The target is a DUF7344 domain-containing protein from Haloprofundus.

Target sequence: MSSVRTPLDAENEPTLTELFDALADERRRRILDAVERADPRLPVALLANALAPDDADEDDVRTLRVSLVHSHLPRLDDAGLLSYDRDDRVVSSTPTTTRALSVVDAGREVPR

Starting minibinder sequence: SLVDETREALRRAPSEGISRIKILLADALDAVEALEAAPDHPNPIIAIARRYIERFLERILRKLRAAGGHEELAELVRRQLEATRALGQ

Folding the sequences together gives this model.
Amino acid sequence: MSSVRTPLDAENEPTLTELFDALADERRRRILDAVERADPRLPVALLANALAPDDADEDDVRTLRVSLVHSHLPRLDDAGLLSYDRDDRVVSSTPTTTRALSVVDAGREVPR
Amino acid sequence: SLVDETREALRRAPSEGISRIKILLADALDAVEALEAAPDHPNPIIAIARRYIERFLERILRKLRAAGGHEELAELVRRQLEATRALGQ
């Protein structure tokens, strides 16, 4: 928790370490991208179908949905990277969502 | 609603021989309901999801017909597929 406050996001802002740990999994990066690009509210059922590989069958999509509900979305929500409403099964972007994606994209473009 | 009718028929259908199909159809109906509630505004994420849900319903329909004896449920799934295709107009 930072001792320096900004007006918008100081209370729930992830540290850089927390950000990269949360987004080390490529799947979580794709989730964040989808949530940012969707309207502010995205039902989990639609997210699972949008993220499924082209060759996925219905069992694969169910497995993805289970992992979203029980692992990925709670972790991203705890990190403040999106808002996950467990009761309504809906995800929303937060002000941090866009900034996190910008940070990850910048890290991936580090020159060799 | 057609989703509600299909859910009720799903609940009534005997599970023997189709228990996995019933689980997958329940997932598909959740997705259809979410899709029907989505805003009309263009959204590429929703469009991707809709196309996937159509393929889902097509495969479930084939499995129900192959199993046999579930004509009421299969007809409701067929109607769901048509309704979902119409959302992509």

All structures and changes in binding described here are computed predictions, not measurements.

In the first round, Phe56Tyr probably leaves the binder holding the target less tightly. Phe56, on binder helix 3, rests against target Glu58 and Val61, whereas the tyrosine variant has no reliable docked structure. The added hydroxyl may be costly to bury there. The starting sequence remains the working design.

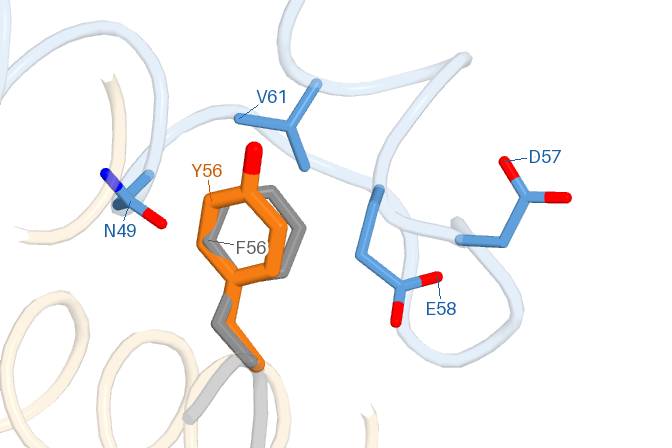
Phe56Tyr, with the old side chain in gray, the new in orange, and target Asn49, Asp57, Glu58 and Val61 in blue. Dashes in these pictures mark polar contacts in a single prediction; a bond that most other predictions lack is treated as absent in the text.

Next comes Ile60Val, probably indistinguishable from the working design. Binder Ile60 only grazes target Glu58, so the shorter valine seems to have little to lose. Binder Ala49 picks up a contact with target Asn49, but the replacement is not kept.

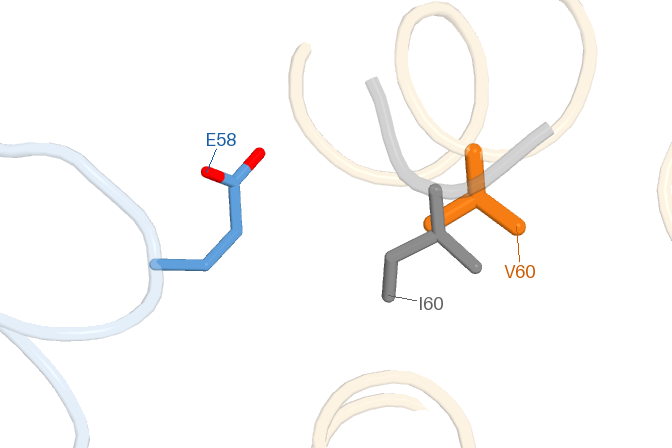
Ile60Val beside target Glu58.

With Arg59Lys, predicted affinity worsens. Binder Arg59 lies against target Glu58 and forms a salt bridge with it. Lysine keeps the charge, yet the variant cannot be placed with confidence, suggesting that arginine's reach or broad guanidinium group matters.

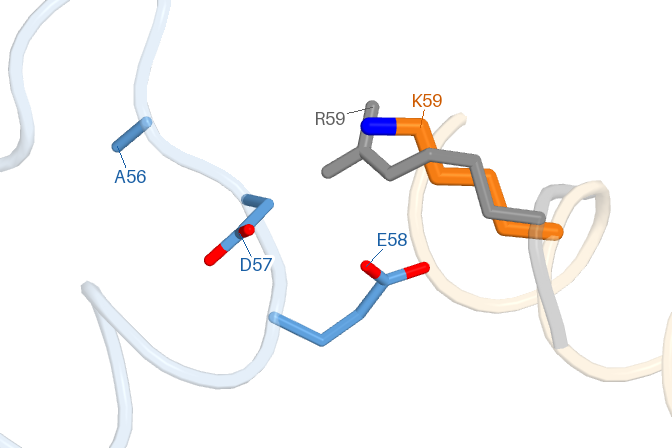
Arg59Lys with target Ala56, Asp57 and Glu58.

The Ala34Gly variant has lower computed affinity than the working design. Ala34, on binder helix 2, sets its methyl against target Pro43 and Leu46. Glycine removes that group and tends to loosen helices, and either effect could explain why no dependable complex emerges.

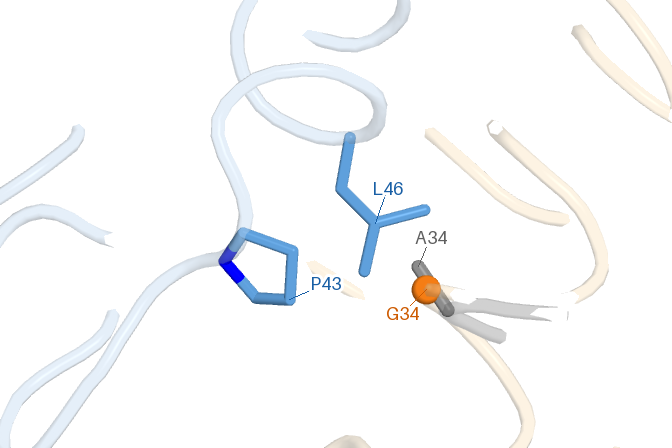
Ala34Gly with target Pro43 and Leu46.

For this binder, Ile48Phe is predicted to hinder binding severely. Binder Ile48 sits against target Ala50, and with phenylalanine the binding mode becomes uncertain. A rigid aromatic ring may fit poorly so close to the target's backbone.

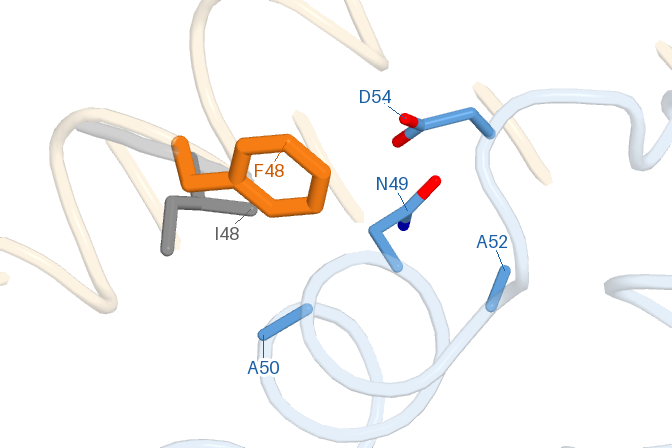
Ile48Phe with target Asn49, Ala50, Ala52 and Asp54.

Together, Leu35Ile and Ala49Gly probably leave binding far weaker. Both original binder residues touch target Leu46, and the variant has no trustworthy placement. Reshaping one side chain and removing the other may spoil this hydrophobic patch, though their effects cannot be separated.

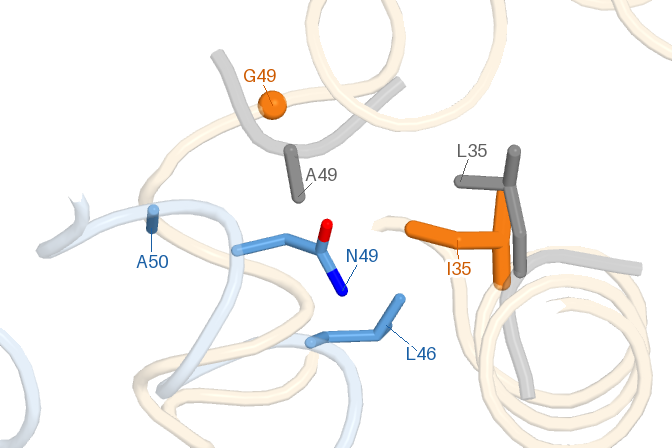
Leu35Ile and Ala49Gly, overlaid on the working design's pose, with target Leu46, Asn49 and Ala50.

The next replacement is Ala49Ile, probably a much looser binder than the working design. Binder Ala49 meets target Leu46 with just a methyl group. No reliable structure shows what isoleucine does, but its branched side chain plausibly crowds a closely fitted spot.

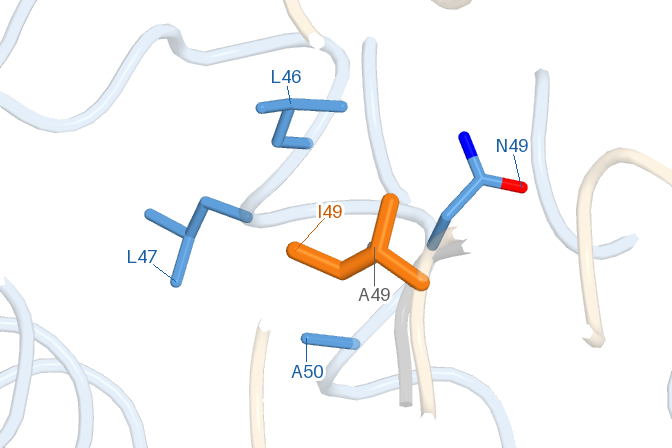
Ala49Ile, overlaid on the working design's pose, with target Leu46, Leu47, Asn49 and Ala50.

With Arg55Met and Lys63Glu, expected affinity falls sharply. Binder Arg55 only brushes target Asp54, while binder Lys63 forms a salt bridge with target Glu58. The variant's contacts are uncertain, but losing two positive charges and adding a negative one likely suits this acidic surface poorly. Neither replacement can be blamed alone.

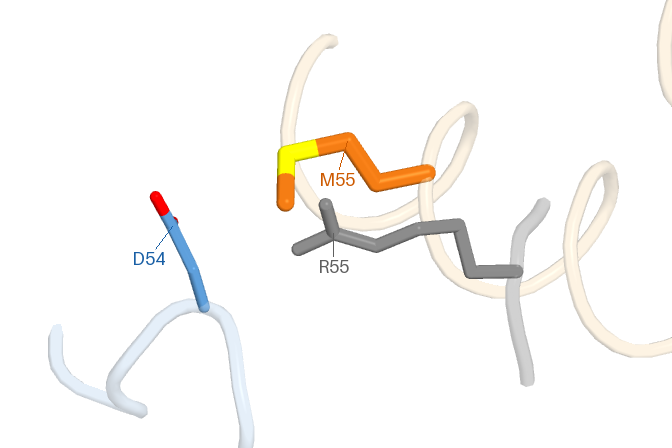
Arg55Met beside target Asp54.

The variant carrying Ala34Ser and Asn43Ile has greatly reduced modelled affinity. Binder Ala34 contacts target Pro43 and Leu46, and binder Asn43, in a loop, skims target Arg37, Ala38 and Asp39. No convincing complex results. A hydroxyl at a nonpolar contact, a hydrophobic group near charges, or both could be responsible.

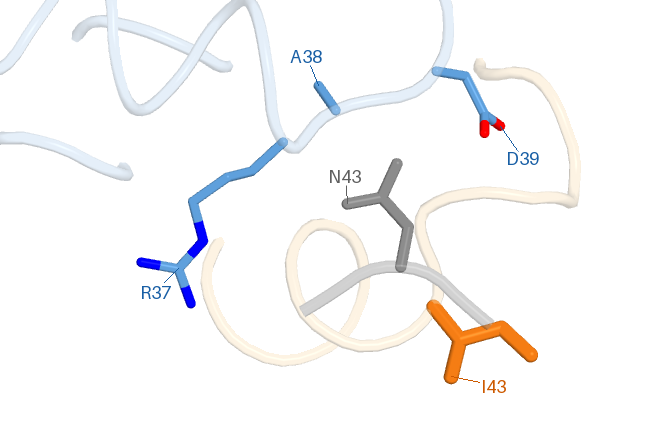
Asn43Ile, overlaid on the working design's pose, with target Arg37, Ala38 and Asp39.

Ile45Phe is expected to hinder binding greatly. Binder Ile45 nestles among target Ala34, Arg37, Ala38 and Leu42. The phenylalanine variant does not dock reliably, perhaps because the ring is too large or flat for this site.

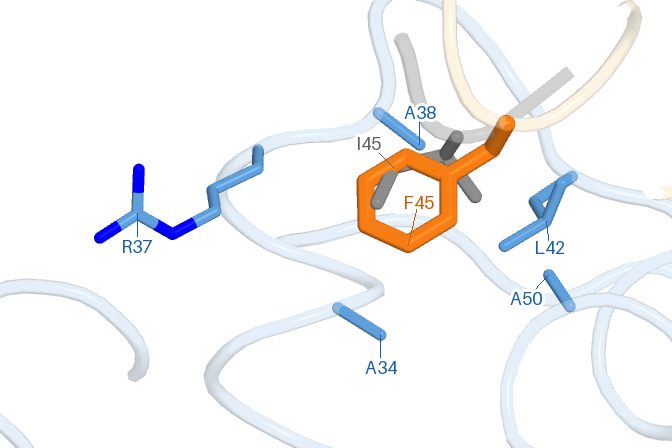
Ile45Phe with target Ala34, Arg37, Ala38, Leu42 and Ala50.

Ile48Lys probably leaves the binder gripping the target far more tightly. Lysine retains isoleucine's packing against target Ala50 and adds a hydrogen bond to that residue's backbone. Carbonyls at the end of a helix often lack partners, and supplying one appears to outweigh the nearby like charge of target Arg30. Binder Ala49 also gains contact with target Asn49, and binder Tyr52 bonds to the backbone of target Asp57. This becomes the working design.

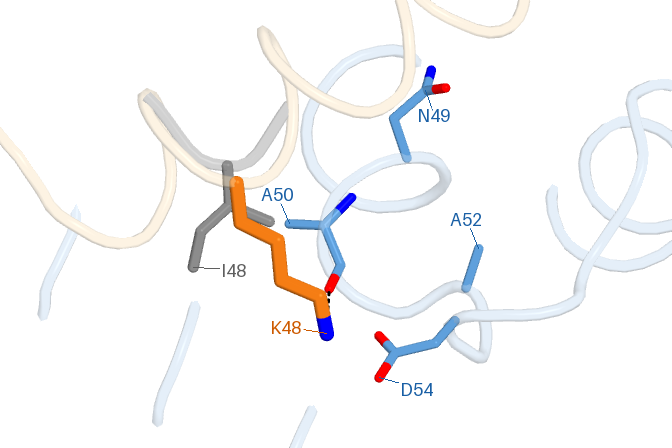
Ile48Lys with target Asn49, Ala50, Ala52 and Asp54.

The following round brings Ala34Phe, probably far looser than the working design. The binder alanine's contact with target Pro43 and Leu46 gives way to an uncertain arrangement. Taken with the glycine result, this suggests room for a methyl and little more.

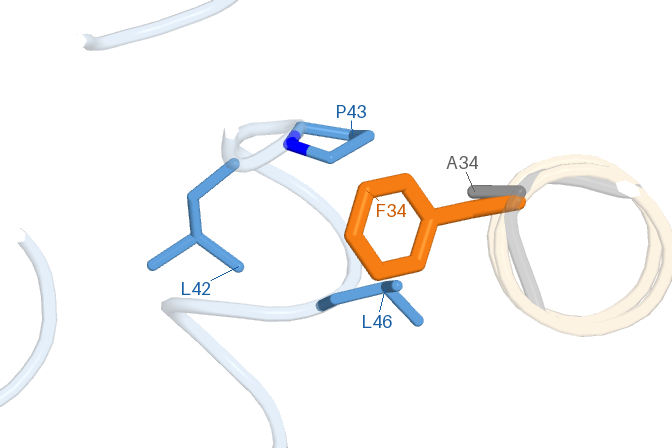
Ala34Phe, overlaid on the working design's pose, with target Leu42, Pro43 and Leu46.

With Tyr52Gln, predicted affinity improves greatly. Binder Tyr52 lies against target Asn49, Ala56 and Val61 and hydrogen-bonds to the target backbone from Ala56 to Glu58. Glutamine keeps the Asn49 contact and bonds to the backbone of target Pro53 instead, while binder Phe56 settles against target Asp57 and Val61. Salt bridges from binder Asp30 to target Arg65 and binder Lys63 to target Glu58 disappear, so the contacts alone do not explain the gain. A slimmer, flexible side chain may suit the target loop better. Gln52 joins the working design.

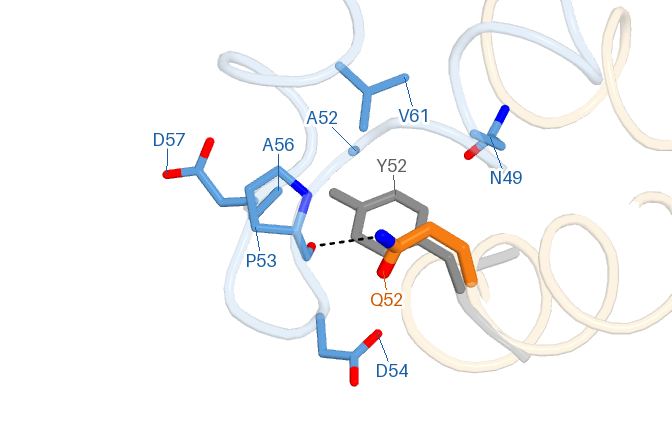
Tyr52Gln with target Asn49, Pro53, Ala56, Asp57 and Val61.

The variant with Ala38Leu and Ala49Met has much lower computed affinity. Binder Leu38 presses on target Leu46, which alanine scarcely reaches, and binder Met49 adds target Leu42 to existing contacts with Leu46, Asn49 and Ala50. However, binder Leu35 loses target Leu46, and binder Ile45 loses target Ala38 and Leu42. The combined bulk seems to displace better packing.

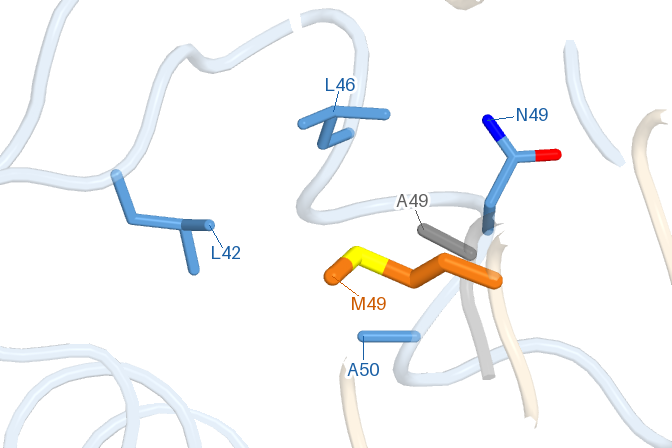
Ala49Met with target Leu42, Leu46, Asn49 and Ala50.

For this binder, Ile46Lys is predicted to be roughly binding-neutral. Binder Ile46 hardly reaches target Leu42 and Leu46, and lysine makes no lasting contact, suggesting a peripheral position. Binder His41 gains a hydrogen bond to target Asp39 and binder Lys63 regains its bridge to target Glu58, without evident benefit. The replacement is not kept.

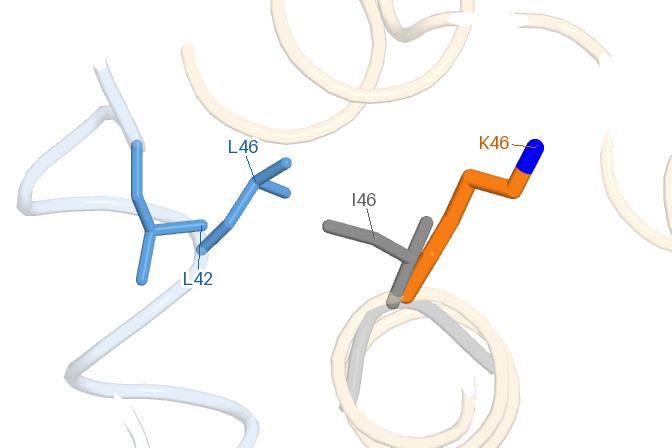
Ile46Lys with target Leu42 and Leu46.

Asp27Asn probably leaves the target far less tightly bound. Binder Asp27 forms salt bridges with target Arg62 and Arg65, which asparagine merely brushes. Because the two side chains are nearly the same shape, the lost charge is the likely cause.

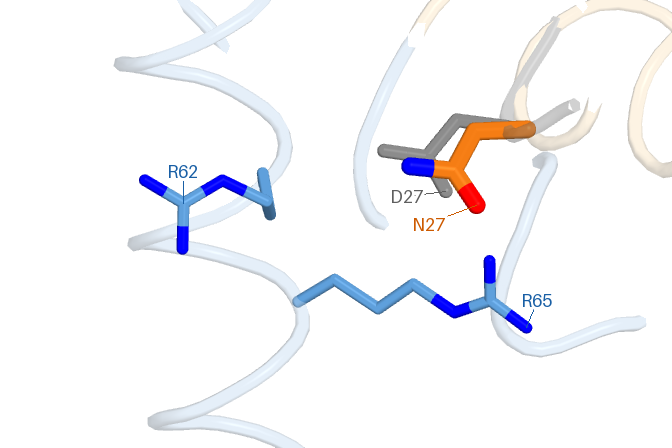
Asp27Asn with target Arg62 and Arg65.

Next are Ala31Gly and Phe56Trp, together probably much looser than the working design. Binder Ala31 lightly touches target Ala45, Leu46 and Asn49, while glycine grazes only Leu46. Tryptophan keeps phenylalanine's contacts with target Glu58 and Val61 but loses Asp57. A less stable helix, an oversized ring or both may account for the result.

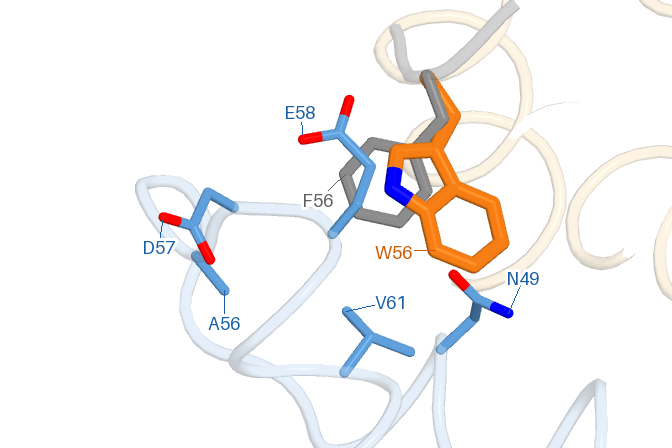
Phe56Trp with target Asn49, Ala56, Asp57, Glu58 and Val61.

With Leu24His and Phe56Asn, expected affinity improves. Binder His24 keeps leucine's contact with target Glu58 and adds a hydrogen bond to target Asp59. Binder Asn56 retains target Glu58 but gives up Asp57 and Val61. Binder Lys48 now bonds to the backbone of target Ala52 and is no longer close to target Arg30. Binder Gln52 touches target Ala52 and moves its backbone bond from target Pro53 to Ala56, while binder Arg59 loses its salt bridge to target Glu58. Polar side chains plausibly suit this acidic stretch, though neither replacement can be credited alone. Both are kept.

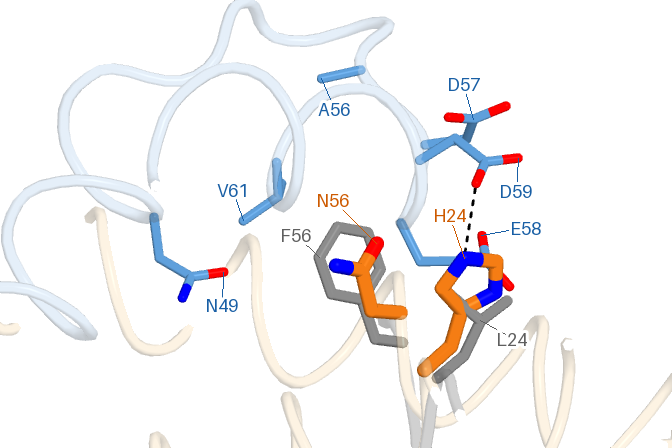
Leu24His and Phe56Asn with target Asp57, Glu58, Asp59 and Val61.

The best design overall carries Leu24His, Ile48Lys, Tyr52Gln and Phe56Asn. Its complex is modelled with confidence, and it is predicted to bind far better than the start.

Final sequence: SLVDETREALRRAPSEGISRIKIHLADALDAVEALEAAPDHPNPIIAKARRQIERNLERILRKLRAAGGHEELAELVRRQLEATRALGQ

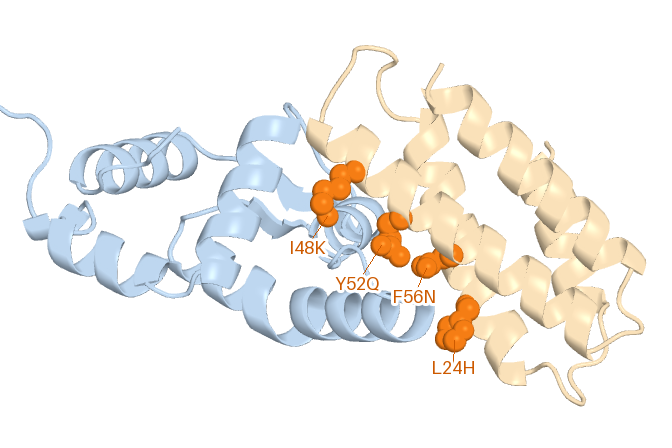
The final complex, with the target in pale blue, the binder in pale orange, and side chains that differ from the start as orange spheres.

Against this target, the predictions favor a closely fitted nonpolar patch beside a polar one. Binder Ala34, Leu35 and Ala49 cover target Leu46, and binder Ile45 fills the site by target Leu42. Alanine fares best at binder positions 34 and 49, and isoleucine beats phenylalanine at 45. Along the target backbone from Ala50 to Ala56, flexible hydrogen-bond donors are preferred, namely binder Lys48, Gln52 and Arg59.

The predictions also favor complementary charge. Binder position 27 should stay acidic opposite target Arg62 and Arg65. Target Glu58 and Asp59 are best met by basic or polar binder residues: Arg20 and Lys63, which both form salt bridges in the final model, and the pair His24 and Asn56. The changes to avoid are phenylalanine at binder positions 34, 45 and 48, added bulk at 49, rings larger than phenylalanine at 56, and probably glycine in the contacting helices or reduced positive charge facing the acidic stretch.